# Tuning a minibinder against a DUF1905 domain-containing protein

The target is a DUF1905 domain-containing protein from Flavobacteriales.

Target sequence: MLFQAEILSFGENNLGYGPYFVIPTDLVEAHLKTTTTKRVKCTLNNSLTIDRAISLKDTMYYILINQPILKTLGVSFGDTIEVQLIADASKYGVEITDEMTEVLYQDPEGSTLFHKLTPGKQRTLILLINKIKSTQLRIEKSFVILEHLKKQNGKLDFEQLNEDFKKARSTTKF

Starting minibinder: QETLEEFVRSALKRMARMREGLNPEGKAEVDRAAAKLRRSGAELSAKGNISWREVNVFKVLQRLESRAVLERVLQ

Structure prediction before any mutation:
């Protein structure tokens, strides 16, 4: 889908939480008729492609971005950008949680090792995280997965990973 | 490398900016999130043996909770 969107900020300044843009509801609904995934590849101003999820709040569909993206595009809050969205269910073949996605962003070394695994191993690990209901546990176990790959020189050993999960218990509930 | 204290300070500053221009219900949502962030940050800082994983789990959790607050107050 292709549309124009204004870059919005939360709060009264352009350094607040966000930036984000709104997606026309009819376009999202048409998109979801052809796919069940909310994950998309966003091409911004025909120049930068990023991986995101379509979020819903009441009847408003939107995508969160960040300040580095604005800098790369040479744009500011209040500017209008051209957006192309394409369904991204095929990246892993399964939907990935926001928790695991954020952990992969925060640990570039671990992310590199994770993405060097075969697609089947990537899916298995994503599904392990998806079945956990607690947000904090999803985050903790995602870090344990990346730590496991680092200490195993990029090799996934499920028996050792299960032991790593057992040893890695949080003593602080946030 | 951003310290725990720098992270908490920066997150609270962003919440204060988010709070401006919200209706009373939105302000209450942000105030609850800020109070939780302060409490959780203080508990983590008070530990005598804080692991790298605990700090990073805290940071990710707070970023995701801030996103959830933003989603609720955009209504």
């Amino acid at each position: 889908m292709l549309f124009q969107a204004e870059i919005l900020s939360f709060g009264e300044n352009n350094l607040g939480y966000g930036p984000y843009f709104v997606i026309p509801t009819d376009l999202v609904e048409a998109h979801l008729k052809t796919t069940t995934t909310k994950r998309v590849k966003c091409t911004l101003n025909n120049s930068l492609t990023i991986d995101r999820a379509i979020s819903l709040k009441d009847t408003m569909y939107y995508i969160l971005i960040n300040q580095p993206i604005l800098k790369t595009l040479g744009v500011s809050f209040g500017d209008t950008i051209e957006v192309q969205l394409i369904a991204d269910a095929s990246k892993y073949g399964v939907e990935i949680t926001d928790e695991m996605t954020e952990v992969l962003y925060q640990d570039p070394e671990g992310s590199t090792l994770f993405h060097k695994l075969t697609p089947g191993k990537q899916r298995t690990l994503i599904l392990l995280i998806n079945k956990i209901k607690s947000t904090q546990l999803r985050i903790e176990k995602s870090f344990v997965i990346l730590e496991h790959l680092k200490k195993q020189n990029g090799k996934l050993d499920f028996e050792q990973l299960n032991e790593d999960f057992k040893k890695a218990r949080s003593t602080t509930k946030f | 490398q951003e310290t725990l204290e720098e992270f908490v300070r920066s997150a609270l500053k962003r919440m204060a900016r988010m709070r401006e221009g919200l209706n009373p219900e939105g302000k209450a949502e942000v105030d609850r999130a800020a109070a939780k962030l302060r409490r959780s940050g203080a508990e983590l800082s008070a530990k005598g043996n804080i692991s790298w994983r605990e700090v990073n789990v805290f940071k990710v959790l707070q970023r995701l909770e801030s996103r959830a607050v933003l989603e609720r107050v955009l209504q």

The structures and effects on binding described here are computed predictions, presumably reasonable, but none has been measured.

## 1. L61H

Following L61H, the target is predicted to be bound about as well as by the starting design. Binder Leu61, in helix 3, rests against target Ile139 and Phe174. Histidine keeps both contacts and adds target Gln136, so the site seems to tolerate a polar ring without rewarding it. The starting sequence remains the working design.

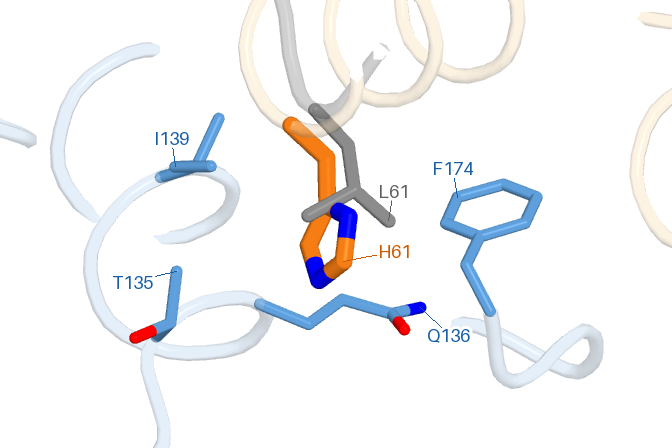
L61H beside target Thr135, Gln136, Ile139 and Phe174, with the old side chain gray, the new one orange and target residues blue. Here and below, any dashes link polar atoms that lie close in one sampled model; the discussion ignores those that don't recur across predictions.

## 2. L61V

With L61V in place, predicted binding stays level. Though shorter than leucine, valine still meets target Ile139 and Phe174 and picks up Gln136, while binder Arg67 gains a salt bridge to target Asp98. These additions bring no clear advantage, and Leu61 stays.

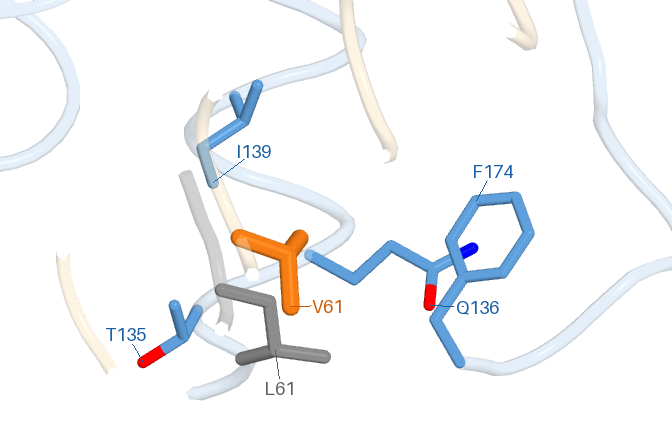
L61V with target Thr135, Gln136, Ile139 and Phe174.

## 3. L61E

With L61E, the binder is expected to bind far less avidly, and the change is dropped. Glutamate touches target Ile139 and Phe174 just as leucine does, so the contacts alone do not explain the loss. The likely cost is taking a carboxylate partly out of water and pressing it against nonpolar side chains.

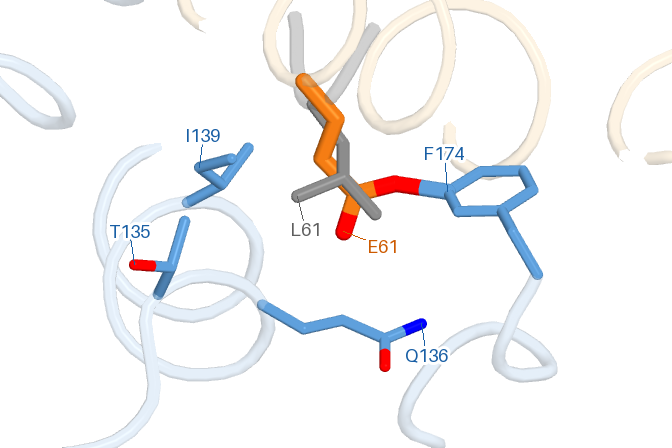
L61E with target Thr135, Gln136, Ile139 and Phe174.

## 4. L74F

Following L74F, the target is bound about as well as by the working design, according to the prediction. Binder Leu74, at the end of helix 3, lies against target Phe10, Tyr20 and Met60. Phenylalanine extends this to target Tyr62, and binder Arg67 again pairs with target Asp98. Leucine may already supply what this hydrophobic patch needs, and it is retained.

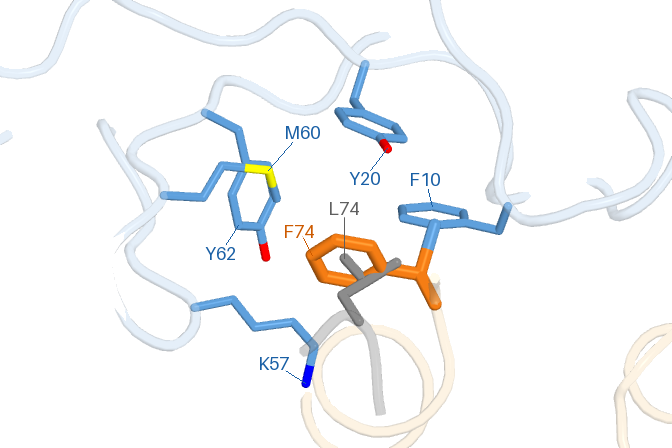
L74F among target Phe10, Tyr20, Lys57, Met60 and Tyr62.

## 5. R67K

With R67K in place, computed binding holds steady. Binder Arg67, in helix 3, leans on the target's Leu64 and forms a salt bridge with its Glu102. Lysine gives up both and only grazes target Asp98, which suggests that the bridge is dispensable, at least while a positive charge remains nearby. The working design keeps arginine.

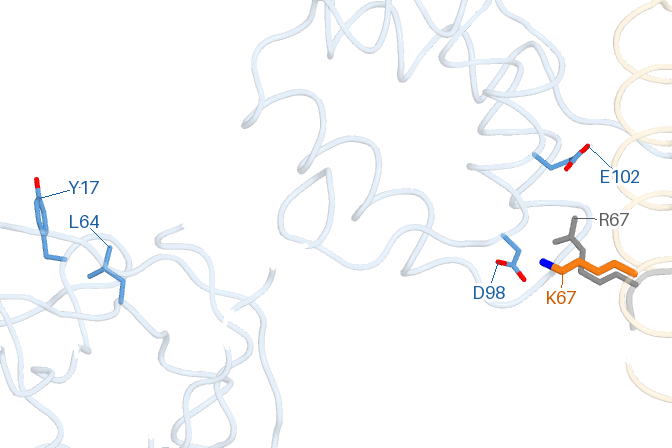
R67K near target Tyr17, Leu64, Asp98 and Glu102.

## 6. R17E

With R17E, the binder is predicted to bind much as before. Binder Arg17, in helix 1, only skims target Gly11, Leu15 and Gly16, and glutamate finds no lasting partner. The charge reversal is probably tolerated because there is so little interaction to lose. It is not carried forward.

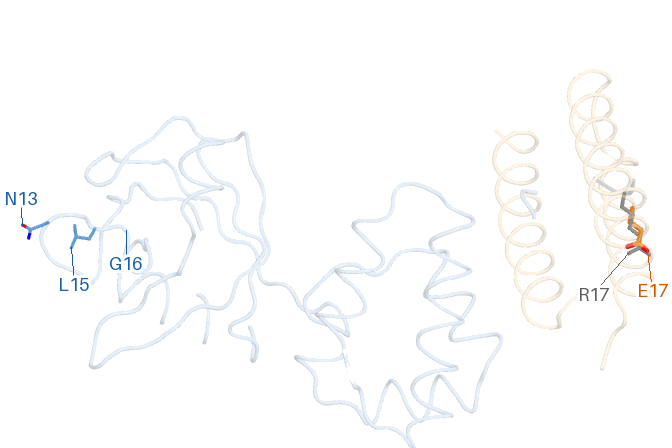
R17E near target Asn13, Leu15 and Gly16.

## 7. K36H

Following K36H, the candidate is expected to hold the target about as well as the working design does. Binder Lys36, in helix 2, makes only glancing contact with target Phe174, and histidine does the same. The position looks peripheral, and lysine stays.

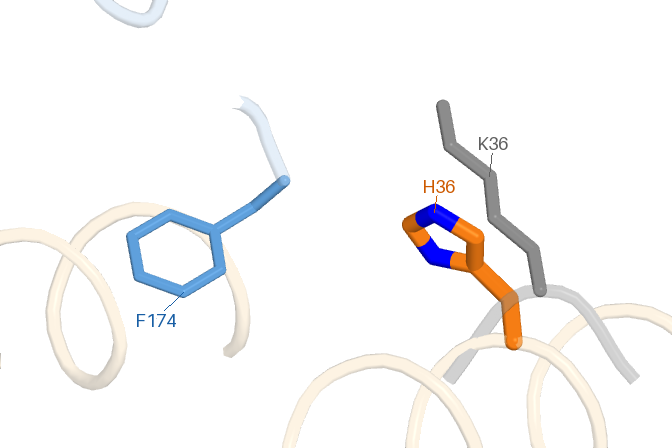
K36H beside target Phe174.

## 8. L64T

With L64T in place, predicted binding falls. Binder Leu64, in helix 3, lies across target Asp98 and Glu99, whereas threonine reaches only Glu99. A new salt bridge from binder Arg63 to target Glu102 does not compensate. The shorter side chain probably covers less of the target helix, and its β-branching may also strain the binder's own. Leucine is kept.

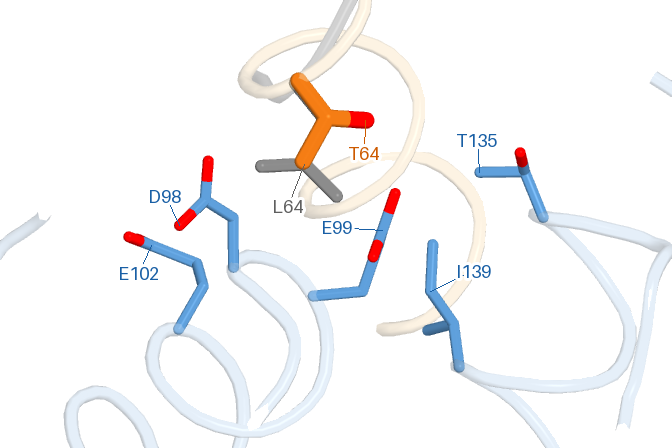
L64T with target Asp98, Glu99, Glu102, Thr135 and Ile139.

## 9. L61Y

With L61Y, the binder is predicted to bind more avidly, and this candidate becomes the working design. Tyrosine preserves leucine's contacts with target Ile139 and Phe174 and spreads onto Thr135 and Gln136. Elsewhere, binder Lys47 loses its hydrogen bond to target Thr172, and binder Val60 parts from target Val103.

Histidine and valine also touch Gln136 without benefit, so that contact alone is an unlikely explanation. More plausibly, the large uncharged ring fills the site out to Thr135 without the penalty that glutamate seems to pay.

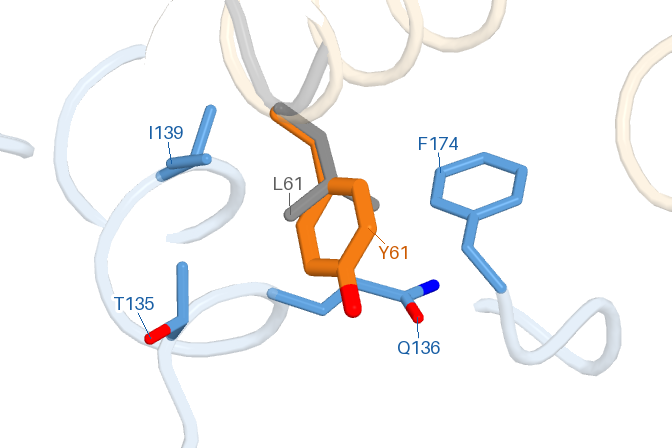
L61Y with target Thr135, Gln136, Ile139 and Phe174.

## 10. V60M

Following V60M, the target is expected to be bound far more weakly than by the working design. Binder Val60, in helix 3, sits against target Glu102, Ile139 and Phe143. Methionine keeps these and adds Gln106, but binder Leu64 comes away from target Asp98. The site may be too snug for a longer side chain, which would disturb the neighboring packing. Valine stays.

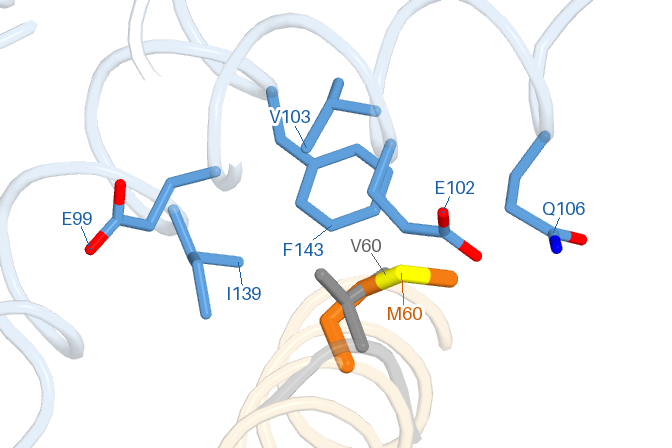
V60M among target Glu99, Glu102, Val103, Gln106, Ile139 and Phe143.

## 11. K47R

With K47R in place, modelled binding is essentially unchanged. In the working design, binder Lys47 in helix 2 merely brushes target Thr171 and Thr172. Arginine engages this loop no more closely, despite its greater capacity for hydrogen bonding, and is not adopted.

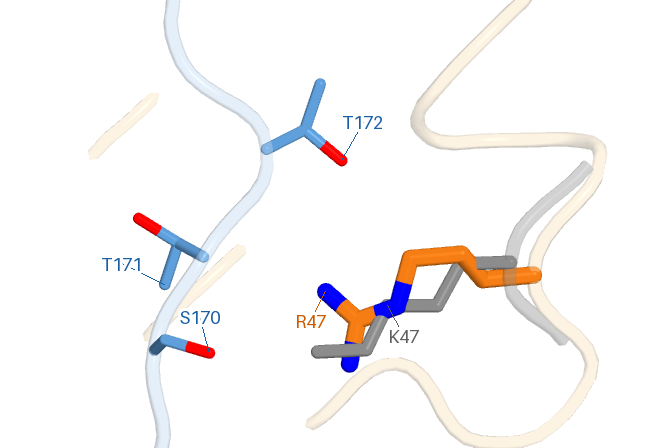
K47R near target Ser170, Thr171 and Thr172, with the old binder laid onto the new pose.

## 12. V57T

With V57T, the binder is expected to grip the target more firmly, and the change joins L61Y in the working design. Binder Val57, in helix 3, contacts target Ile139, Glu140 and Phe143. Threonine keeps Ile139 and Glu140 but releases Phe143. Meanwhile binder Trp52 settles against target Asp107 and Phe143, and binder Val60 meets target Gln106.

Threonine is close to valine in shape, and its hydroxyl may be more comfortable beside a glutamate. The gain could equally come from the repacking around it.

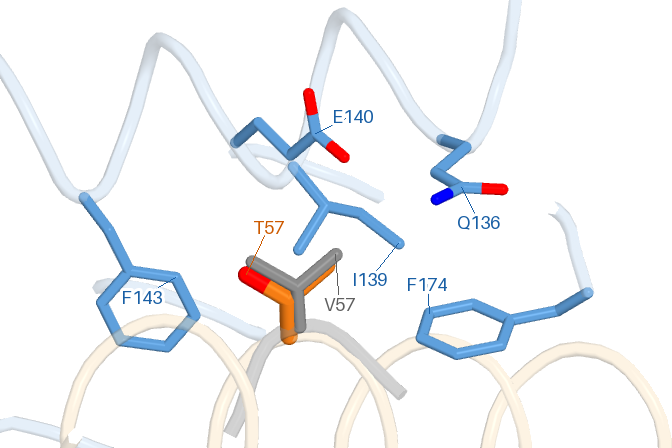
V57T with target Gln136, Ile139, Glu140, Phe143 and Phe174.

## 13. N56T

Following N56T, the predicted hold on the target is far weaker than the working design's. Binder Asn56, in helix 3, now lies against target Gln106 and Phe143 and hydrogen-bonds to the glutamine. Threonine retains only Phe143. Target Gln106 also loses its contact with binder Val60 and its hydrogen bond with binder Arg63, although binder Met18 gains contact with target Tyr17. The asparagine amide appears to organize the interactions around Gln106, and it is kept.

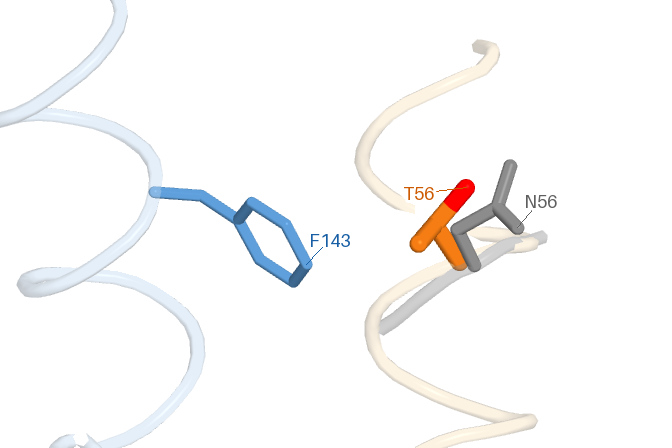
N56T beside target Phe143, with the old binder laid onto the new pose.

## 14. Q62F

With Q62F in place, computed binding rises, and the change is carried forward. Binder Gln62, in helix 3, has no persistent contact with the target, whereas phenylalanine meets target Phe174. Binder Ser40, Phe58 and Tyr61 also touch that loop residue, so the new ring probably helps enclose it in a largely aromatic pocket.

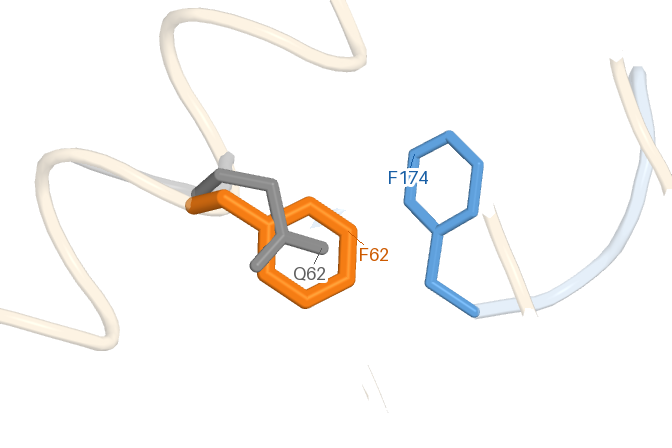
Q62F beside target Phe174, with the old binder superposed on the new pose.

## 15. L74Y

With L74Y, the binder is predicted to bind about as it did before. Binder Leu74 now touches target Phe10 and makes a backbone hydrogen bond with target Lys57. Tyrosine maintains no stable contact at all. Together with the neutral L74F, this suggests that the end of helix 3 contributes little. Leucine remains.

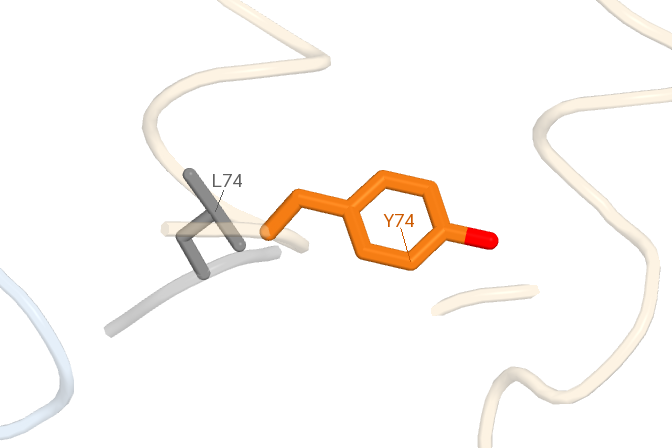
L74Y with the old binder laid onto the new pose and no target residue close enough to draw.

## 16. S40P

Following S40P, the target is expected to be bound far less well than by the working design, which keeps serine. Binder Ser40, in helix 2, touches target Phe174, as does proline. Binder Arg39 gains a hydrogen bond to the backbone of target Lys173, and binder Leu44 meets target Thr172 and Phe174, but binder Phe62 loses Phe174. Proline lacks the backbone NH that a helix relies on, so it may distort helix 2 and the pocket at a cost the new contacts cannot repay.

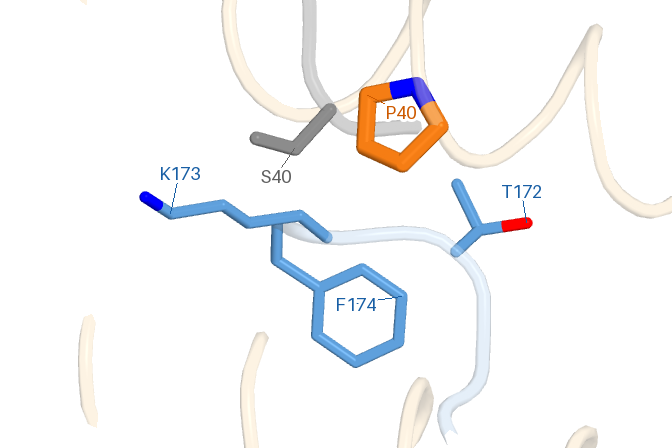
S40P near target Thr172, Lys173 and Phe174.

## The final design

The best design carries V57T/L61Y/Q62F, all in helix 3. It is predicted to bind far better than the start, and its interface is modelled with confidence.

Final sequence: QETLEEFVRSALKRMARMREGLNPEGKAEVDRAAAKLRRSGAELSAKGNISWREVNTFKVYFRLESRAVLERVLQ

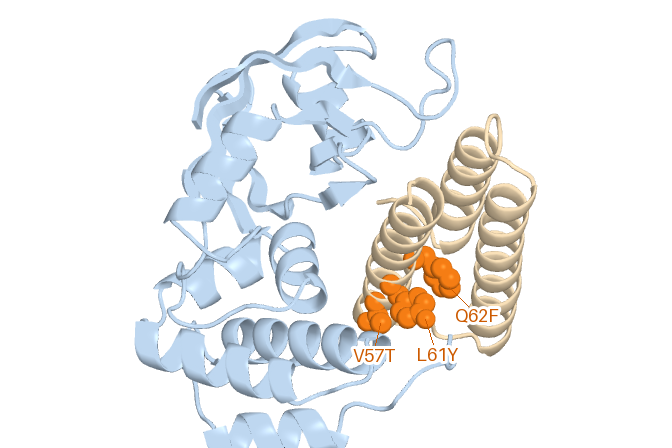
The final complex, with the target pale blue, the binder pale orange and the side chains changed by V57T/L61Y/Q62F as orange spheres.

## What this target wants from a binder

The predictions favor a binder that lays helix 3 across target Ile139 and Phe143, with side chains sized to each site. Compact residues suit the center: valine at binder position 60, and threonine over valine at 57. Asparagine at 56 supplies a hydrogen bond to target Gln106, and leucine at 64 spans target Asp98, Glu99 and Glu102. Aromatic bulk is favored around target Phe174, where binder Tyr61 and Phe62 join Phe58, with the tyrosine also reaching target Thr135.

Binder Trp52 adds packing, and binder Arg53 and Arg63 form salt bridges with target Glu147 and Glu102 respectively, though no candidate tests them directly. Binder positions 17, 36, 47, 67 and 74 are indifferent to the changes tried.

The predictions argue against a negative charge at binder position 61, a long side chain like methionine at 60, threonine at 56 or 64, and proline at 40 in helix 2. Added contacts alone are a poor guide, and the favored designs preserve the fit around target Gln106 and Ile139 while bringing aromatic rings against its Phe174.